Side-chain substitutions in a nanobody directed at a bacterial GrpB family protein

The starting design was a nanobody (VHH) of 122 residues, modelled against a GrpB family protein from bacteria. Residues are numbered sequentially along each chain, not by an antibody scheme.

Target sequence: MAELFHLRDVPRAQLDAERDRVLARLRSALPPAADAREVGSTAIPTLPGKGDLDLLVRAPAPAFDATRAALDALFPRDPQQLSCADYQGYRVPSPLGLDIAIQLTVLDGRWDDFLPFLDALRTDPDLLARYAALKRAWDGRPMDAYREAKAAFIRAALAAQRARRSADQRPSRSRRSPQTGPSSAAST

Starting design: QVQLVESGGGSVQAGGSLRLSCAASGSISGIVAMGWYRQAPGKQRELVAAIMSDGETNYADFVKGRFTISRDNAKNTVYLQMNSLKPEDTAVYYCKAIRTGDYSPLAAVHYWGQGTQVTVSS

Computed backbone of the complex, before any changes:
């Protein structure tokens, strides 16, 4: 039977407890230059989702290998994700049974689009409403098709955001530079 | 949508060789990575080898130079040359592709092949 996408309400207190627990471990173990924070749909209170907790770790290029080594010592790598020189995903065991993922990327590197998308959702109520509507429309439908629809939505949103920023900054000419990245398999 | 078709699996004696192939078709524009994973009975699926669109390769530690991943861009096909095979290499080997479109990890979609059995007899 094909896997289905289901919206789930996970109590905020459980998400907060697990987020705080994992972030505390990260801050004590990771190099000081690394930044760790909650991202994904649970970072926006009004956005529905699967109830997965997604954490983002960003490290400057000189600190990336040390940050990855620290994460490797703490948590298992996610076998569903590609491992490469500038990106690594992890699964975090949860005593509460939550699905917790960490995404490690290079600060300002080719994969560093998590925060721009989160910022777009926070500052554009129309975009947020459309993203929430997409998730509701896919509730109970095949997961693989949902992932394709989600990917298309995110790609369009990031492209529009880049175009708006370029238009605001540009005095006379425009240039556009697409960006390439790996992904997490089981995010929001 | 991306389709992945593996071939080249089979049975071989310890010390032997096999070459796995994985052909990608469909919406293959924007594939940034392809690779091989394996799963033995009762074990978790684990990375064997991966190759990025820029040519970067990544190998699991247990490979220890015995396997080589390569890519034929004209055929959108990746290969895994498996030499010096051991009984512990017995598993189902899965091809995987990652397509990102506009090169965003948030917009990436992961595709798996059906798997091909590799059996190494002692």
């Amino acid at each position: 039977m094909a896997e289905l996408f289901h919206l789930r309400d996970v109590p905020r207190a459980q998400l907060d407890a697990e987020r705080d627990r994992v972030l505390a471990r990260l801050r004590s173990a990771l190099p000081p230059a690394a930044d760790a924070r909650e991202v994904g749909s649970t970072a926006i209170p009004t956005l529905p989702g699967k109830g997965d907790l997604d954490l983002l770790v960003r490290a400057p290029a000189p600190a990336f290998d040390a940050t990855r080594a620290a994460l490797d010592a703490l948590f298992p790598r996610d076998p569903q994700q590609l491992s490469c020189a500038d990106y690594q995903g992890y699964r975090v065991p949860s005593p509460l049974g939550l699905d917790i993922a960490i995404q490690l990327t290079v600060l300002d590197g080719r994969w560093d689009d998590f925060l721009p998308f989160l910022d777009a959702l926070r500052t554009d109520p129309d975009l947020l409403a459309r993203y929430a509507a997409l998730k509701r429309a896919w509730d109970g439908r095949p997961m693989d098709a949902y992932r394709e629809a989600k990917a298309a939505f995110i790609r369009a949103a990031l492209a529009a955001q880049r175009a708006r920023r370029s238009a605001d900054q540009r005095p006379s000419r425009s240039r556009r530079s697409p960006q390439t990245g790996p992904s997490s398999a089981a995010s929001t | 949508q991306v389709q992945l078709v593996e071939s080249g699996g089979g049975s071989v004696q310890a010390g032997g060789s096999l070459r796995l192939s994985c052909a990608a078709s469909g919406s293959i524009s924007g594939i940034v990575a392809m690779g091989w994973y394996r799963q033995a009975p009762g074990k978790q699926r684990e990375l064997v080898a991966a190759i990025m669109s820029d040519g970067e390769t990544n190998y699991a530690d247990f490979v220890k130079g015995r396997f080589t991943i390569s890519r034929d861009n004209a055929k959108n096909t990746v290969y895994l040359q498996m030499n010096s095979l051991k009984p512990e290499d017995t598993a189902v080997y899965y091809c995987k592709a990652i397509r990102t479109g506009d090169y965003s990890p948030l917009a990436a979609v992961h595709y798996w092949g059906q798997g091909t059995q590799v059996t190494v007899s002692s």

All structures and effects on binding described here were inferred by computation, and none was observed experimentally.

The binder's CDR3 lay against a helical face of the target, where binder P105, L106 and A107 covered a largely hydrophobic patch that included target Y87, W111, F114, F117 and I154. Nearby, binder Y111 formed a hydrogen bond with target E148. CDR2 and the framework met the target loop from P79 to A85, and binder D54 formed a salt bridge with target R110. Each step modified the best design so far, called the working design, and was compared with it.

1. The first substitution was Y to Q at position 103 in CDR3, where the tyrosine had grazed target R110, W111 and D113. Predicted affinity was lower, and the starting design was retained. The variant could not be placed on the target with confidence, so the cause was uncertain, although the ring may have mattered more than its light contacts implied.

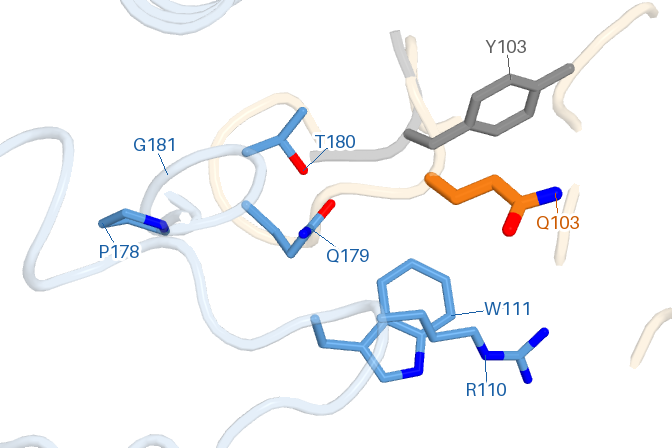
Y to Q at position 103 near target R110 and W111, with the old side chain in gray, the new one in orange and target residues in blue. The close-ups each come from a single predicted structure, whose polar contacts are dashed; the description keeps to bonds found in a majority of the models.

2. Y to G at position 111 removed the CDR3 side chain that hydrogen-bonded to target E148. The variant was predicted to bind worse and was discarded. Glycine made no lasting contact, the binder shifted, and its L106 lost target F114 while its Y103 moved onto F114 and F117. The tyrosine had probably helped to hold this end of the loop in position.

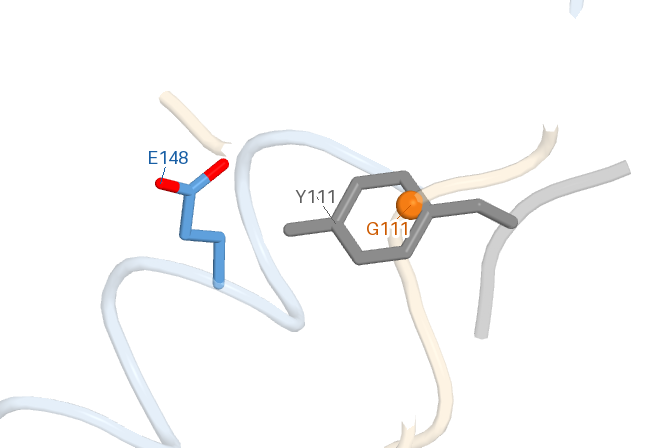
Y to G at position 111, shown with target E148.

3. P to V at position 105 altered a CDR3 residue resting on target Y87, W111 and F114. The substitution was computed to be favorable and entered the working design. Valine kept the same aromatic partners, while binder L106 gained contact with target D113 and binder M52 left target W111. A branched hydrophobic residue without proline's backbone constraint may have let the loop settle more closely.

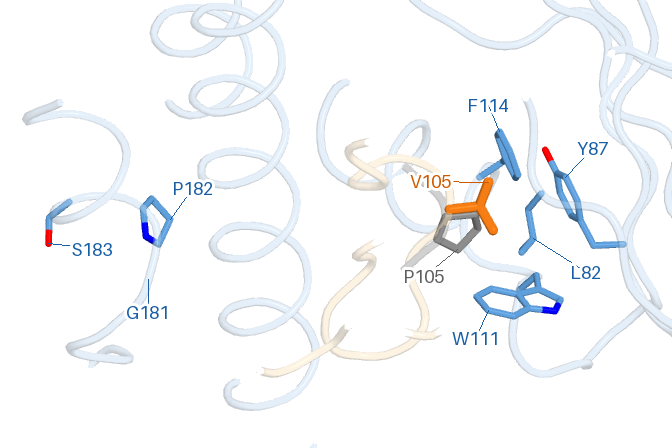
P to V at position 105 among target L82, Y87, W111 and F114.

4. This step combined E to D at position 56 in CDR2 with Y to D at position 103. The glutamate had lain against target C84 and A85, hydrogen-bonding to the A85 backbone, and the tyrosine against target R110 and W111. Predicted affinity was much lower, and neither substitution was kept. In a shifted pose, binder D56 formed a salt bridge with target R77, binder D103 met target R155, and binder M52 lost target L82 and C84. The new charged contacts apparently did not compensate for the lost packing, but the two effects could not be separated.

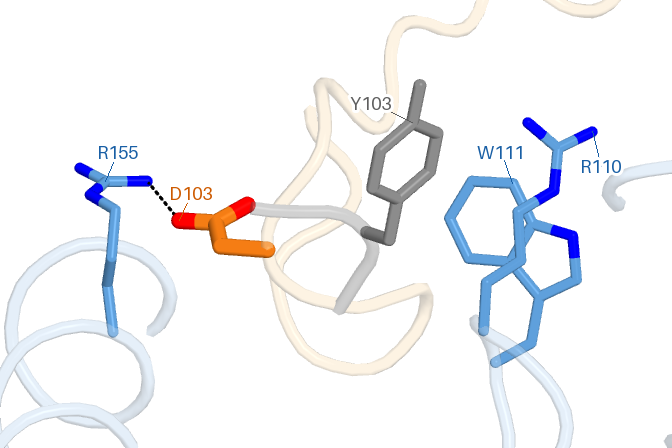
Y to D at position 103, with target R110, W111 and R155.

5. G to Y at position 101 was paired with D to M at position 102, both in CDR3. The glycine had no persistent contact, and the aspartate only brushed target R162. The pair was predicted to bind better and was carried forward. Binder Y101 lay along target R155, L158 and A159, and binder M102 against target R162. Covering more of this helix, including the aliphatic stems of its arginines, plausibly explained the joint gain.

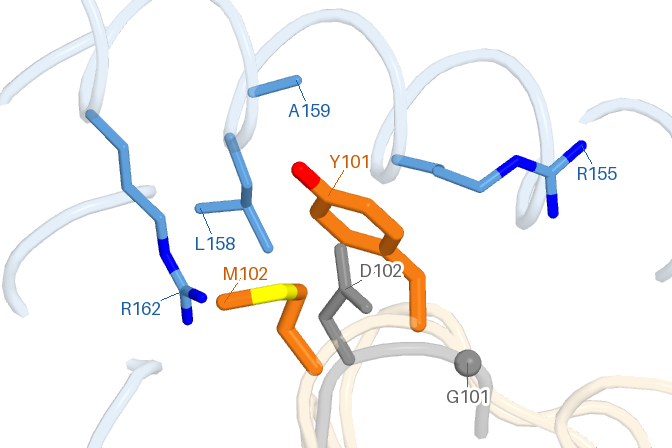
G to Y at position 101 and D to M at position 102, beside target R155, L158, A159 and R162.

6. Y to E at position 101 was made together with L to Y at position 106. The tyrosine had covered target R155, L158 and A159, and the leucine target D113, F114, F117 and I154. The combination was computed to be strongly unfavorable and was dropped. Binder E101 reached only target R155, whereas binder Y106 kept F114, F117 and I154 but lost D113. Reduced coverage of the helix, a poorly fitting ring, or both could have been responsible.

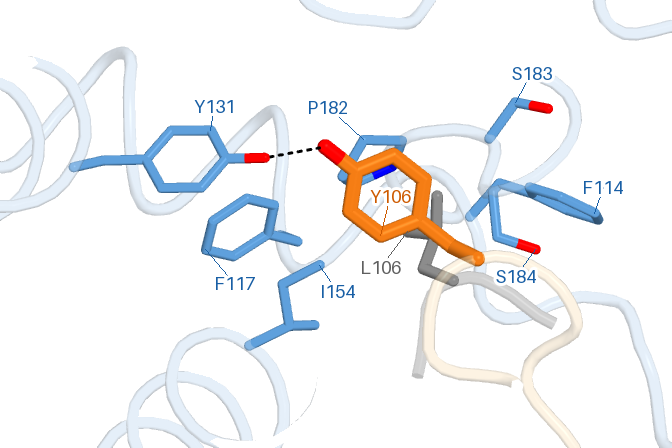
L to Y at position 106, with target F114, F117, Y131 and I154.

7. Y to D at position 101 replaced the ring lying on target R155, L158 and A159, this time as a single substitution. Predicted affinity was lower, so the tyrosine stayed. Aspartate touched only R155, and binder M102 and A107 lost target R162 and R155, respectively. Nonpolar coverage here seemed more useful than a charge complementary to the arginines.

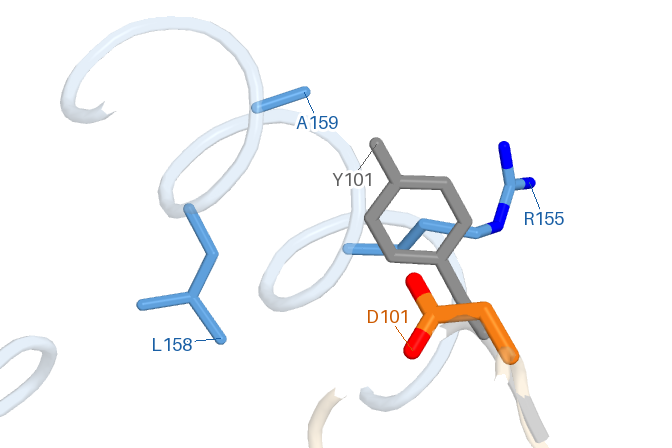
Y to D at position 101, beside target R155, L158 and A159.

8. M to V at position 102 accompanied L to N at position 106. The methionine had rested on target R162, and the leucine on target D113, F114, F117 and I154. This variant was predicted to bind far worse and was set aside. No reliable pose emerged. A polar amide would suit the hydrophobic patch poorly, but the shorter side chain at position 102 may also have contributed.

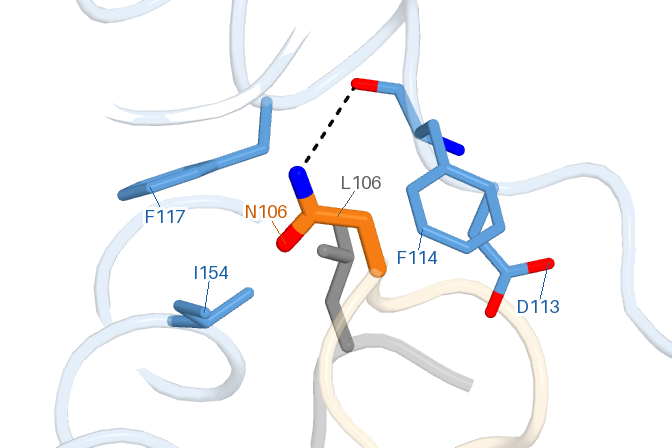
L to N at position 106, with target D113, F114, F117 and I154.

9. L to R at position 106 was the sole substitution, affecting the same contacts with target D113, F114, F117 and I154. Predicted affinity was much lower, and leucine was retained. The binder adopted a different pose, with its R106 forming salt bridges to target D52, D54 and D99. The hydrophobic patch probably could not accommodate the charge, and the acidic site was a poor alternative.

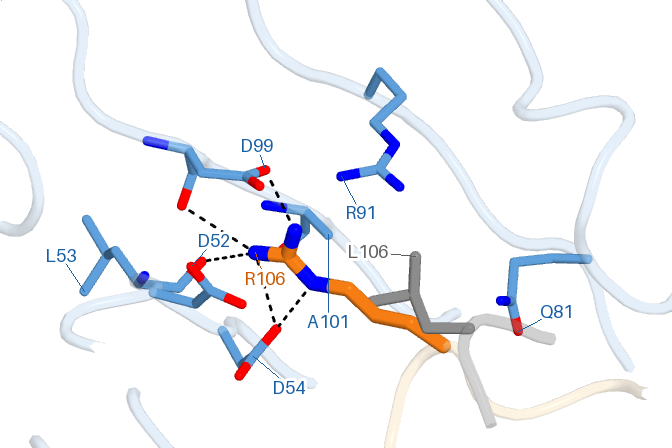
L to R at position 106, with the old binder laid onto the new pose near target D52, D54, R91 and D99.

10. A to L at position 33 enlarged a CDR1 residue that had no steady contact with the target. The variant was predicted to bind better and became the working design. Leucine lightly touched target L82 and S83. Binder R45 gained contact with target P79 and binder K96 a hydrogen bond to the target Q81 backbone, although binder Y37 and E56 lost hydrogen bonds. The larger side chain may have filled space beside the target loop and adjusted its seating.

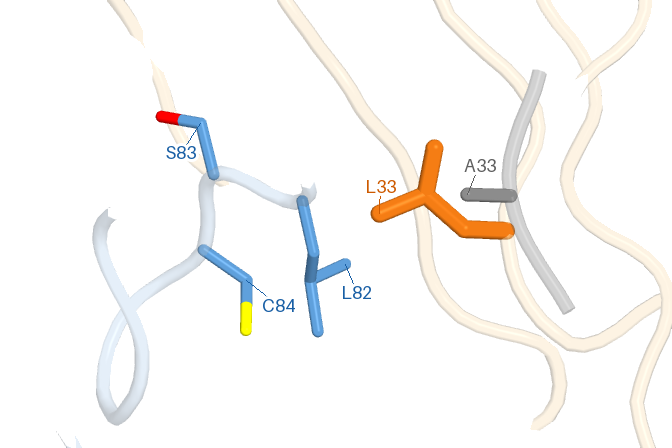
A to L at position 33, next to target L82, S83 and C84.

11. R to Y at position 99 in CDR3 replaced an arginine that formed a salt bridge with target E148. The substitution was computed to be strongly unfavorable and was not adopted. Tyrosine only skimmed target R155, and binder R45 and K96 lost contacts with target P79 and Q81. The salt bridge therefore appeared to help anchor the wider interface.

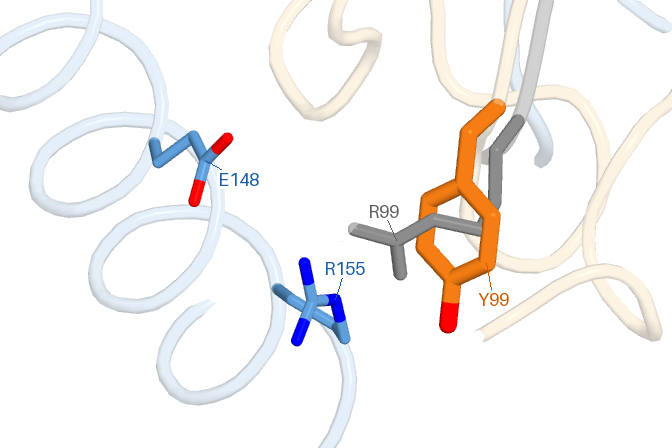
R to Y at position 99, with target E148 and R155.

12. T to N at position 100 in CDR3 was combined with L to R at position 106. The threonine had grazed target T180 and G181, while the leucine occupied its site on target D113, F114, F117 and I154. Predicted affinity was far lower, leaving the working design unchanged. In a different pose, binder R106 paired with target D54 and D99, and binder N100 brushed target L82 and W111. The resemblance to step 9 suggested that arginine was sufficient to cause the loss, and the effect of asparagine remained unresolved.

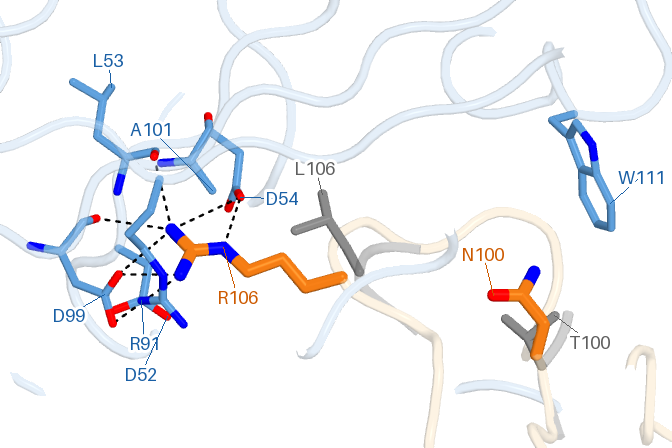
T to N at position 100 and L to R at position 106, with the old binder laid onto the new pose near target D52, D54, D99 and W111.

13. I to L at position 31 exchanged a CDR1 residue lacking any regular target contact. Predicted affinity was essentially unchanged, and isoleucine was kept. Leucine also stayed clear of the target, as might be expected of so similar a residue, and the loss of contact between binder M102 and target R162 had no evident cost.

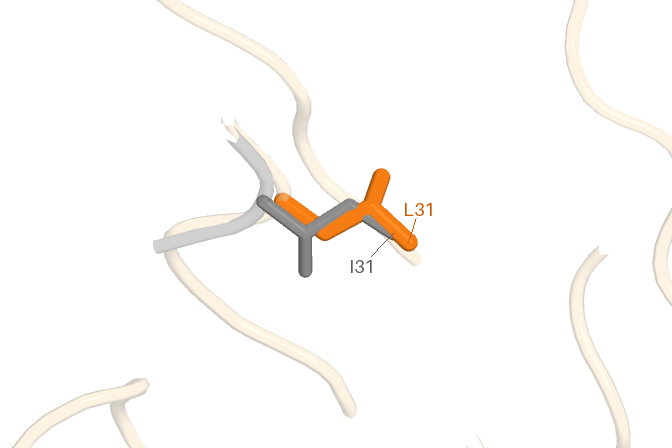
I to L at position 31, with no target residue close enough to be drawn.

14. N to S at position 58 shortened a CDR2 side chain that lightly touched target S83 and C84. The substitution was computed to be neutral and was not carried forward. Serine made no sustained contact, suggesting that the asparagine had contributed little in this design.

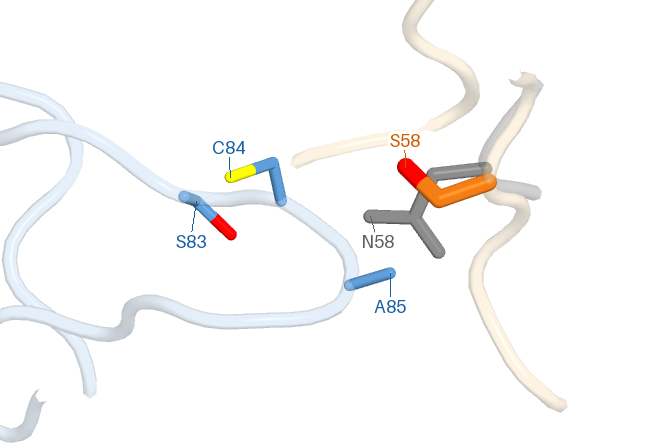
N to S at position 58, near target S83, C84 and A85.

15. S to T at position 53 added a methyl group to a CDR2 residue with no stable target contact. The variant was predicted to bind about equally well, and serine remained. Threonine likewise did not engage the target, which probably explained the indifference.

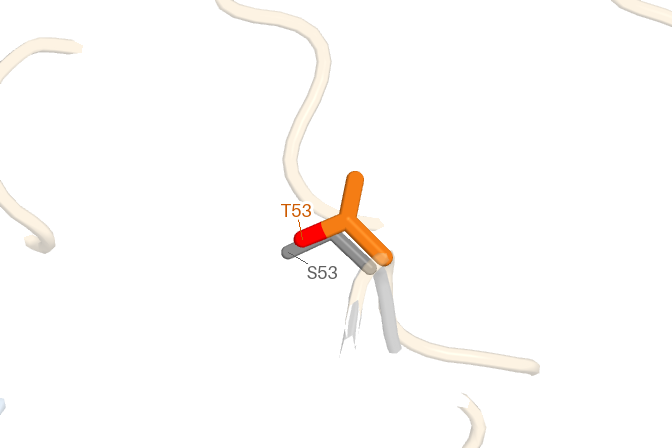
S to T at position 53, where no target residue lies near enough to be shown.

16. Y to S at position 101 put a small polar residue in place of the ring on target R155, L158 and A159. The variant was predicted to bind worse and was rejected. Like aspartate and glutamate, serine retained only R155. Because it is uncharged, the likely common problem was the lost coverage of L158 and A159.

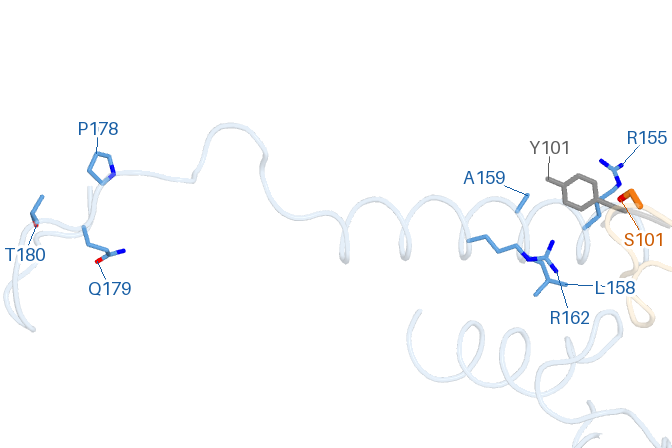
Y to S at position 101, with target R155, L158, A159 and R162.

17. I to T at position 98 changed a CDR3 residue in contact with target L82. Predicted affinity was higher, and threonine joined the working design. It still touched L82, while binder L33 gained target C84 and binder W112 gained target P79. However, binder H110 lost target Q80 and Q81, and binder E56 approached the like-charged target D86. A smaller side chain may have eased the fit against the loop, but these mixed changes gave no clear explanation.

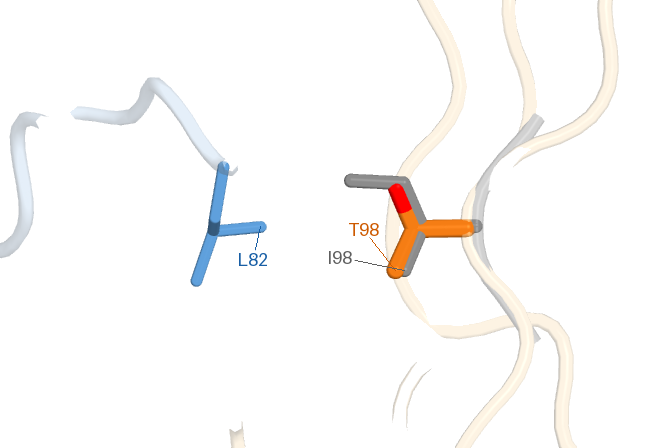
I to T at position 98, beside target L82.

18. Y to L at position 103 replaced the ring resting on target R110 and W111. The substitution was computed to be unfavorable, and tyrosine was retained. Leucine kept W111 but not R110, and new contacts elsewhere in CDR3 did not appear to compensate. Together with the glutamine and aspartate variants, this suggested a preference for an aromatic ring spanning both residues.

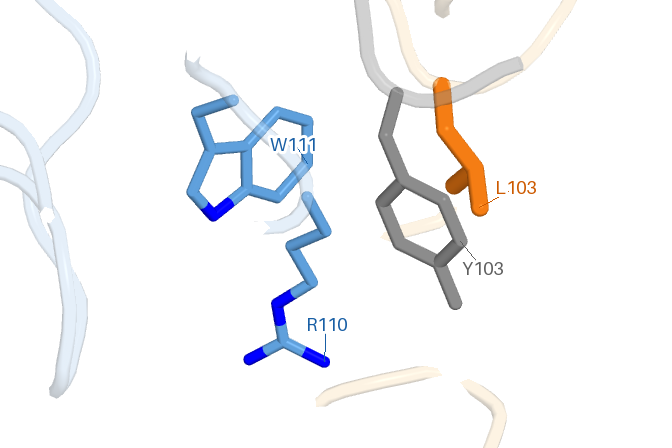
Y to L at position 103, with target R110 and W111.

The best design overall came from step 17. It carried A to L at position 33, I to T at position 98, G to Y at position 101, D to M at position 102 and P to V at position 105. Its interface was modelled with confidence, and its predicted affinity was far higher than that of the starting design.

Final design: QVQLVESGGGSVQAGGSLRLSCAASGSISGIVLMGWYRQAPGKQRELVAAIMSDGETNYADFVKGRFTISRDNAKNTVYLQMNSLKPEDTAVYYCKATRTYMYSVLAAVHYWGQGTQVTVSS

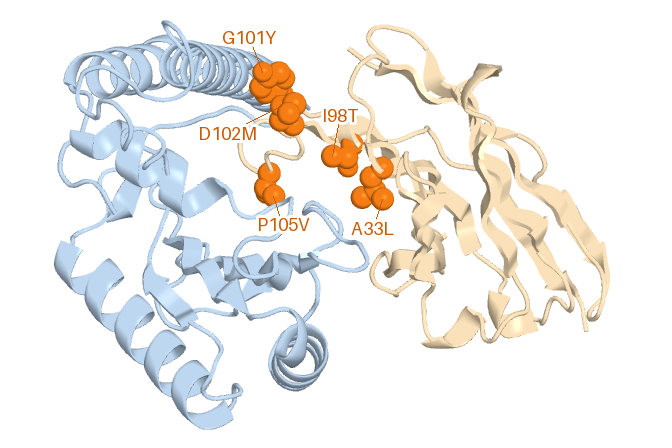
The whole final complex, with the target in pale blue, the binder in pale orange and the side chains that differ from the start as orange spheres.

For this target, the predictions favored an interface centered on CDR3, with aliphatic side chains on the hydrophobic patch: valine at binder position 105 against target Y87, W111 and F114, and leucine at 106 against target F114, F117 and I154. They favored tyrosines on either side, at binder position 101 along target R155, L158 and A159 and at 103 across target R110 and W111. Methionine at 102 accompanied a gain but was never isolated. Target E148 was best served by a salt bridge from binder R99 and a hydrogen bond from binder Y111. Beside the target loop around L82, leucine was preferred to alanine at binder position 33, and threonine to isoleucine at 98.

The predictions argued against arginine at binder position 106, small or acidic residues at 101, nonaromatic residues at 103, and removal of either partner of target E148. Asparagine and tyrosine at 106 were suspect, although each was tested only alongside another substitution. Conservative substitutions at binder positions 31, 53 and 58 offered no computed benefit.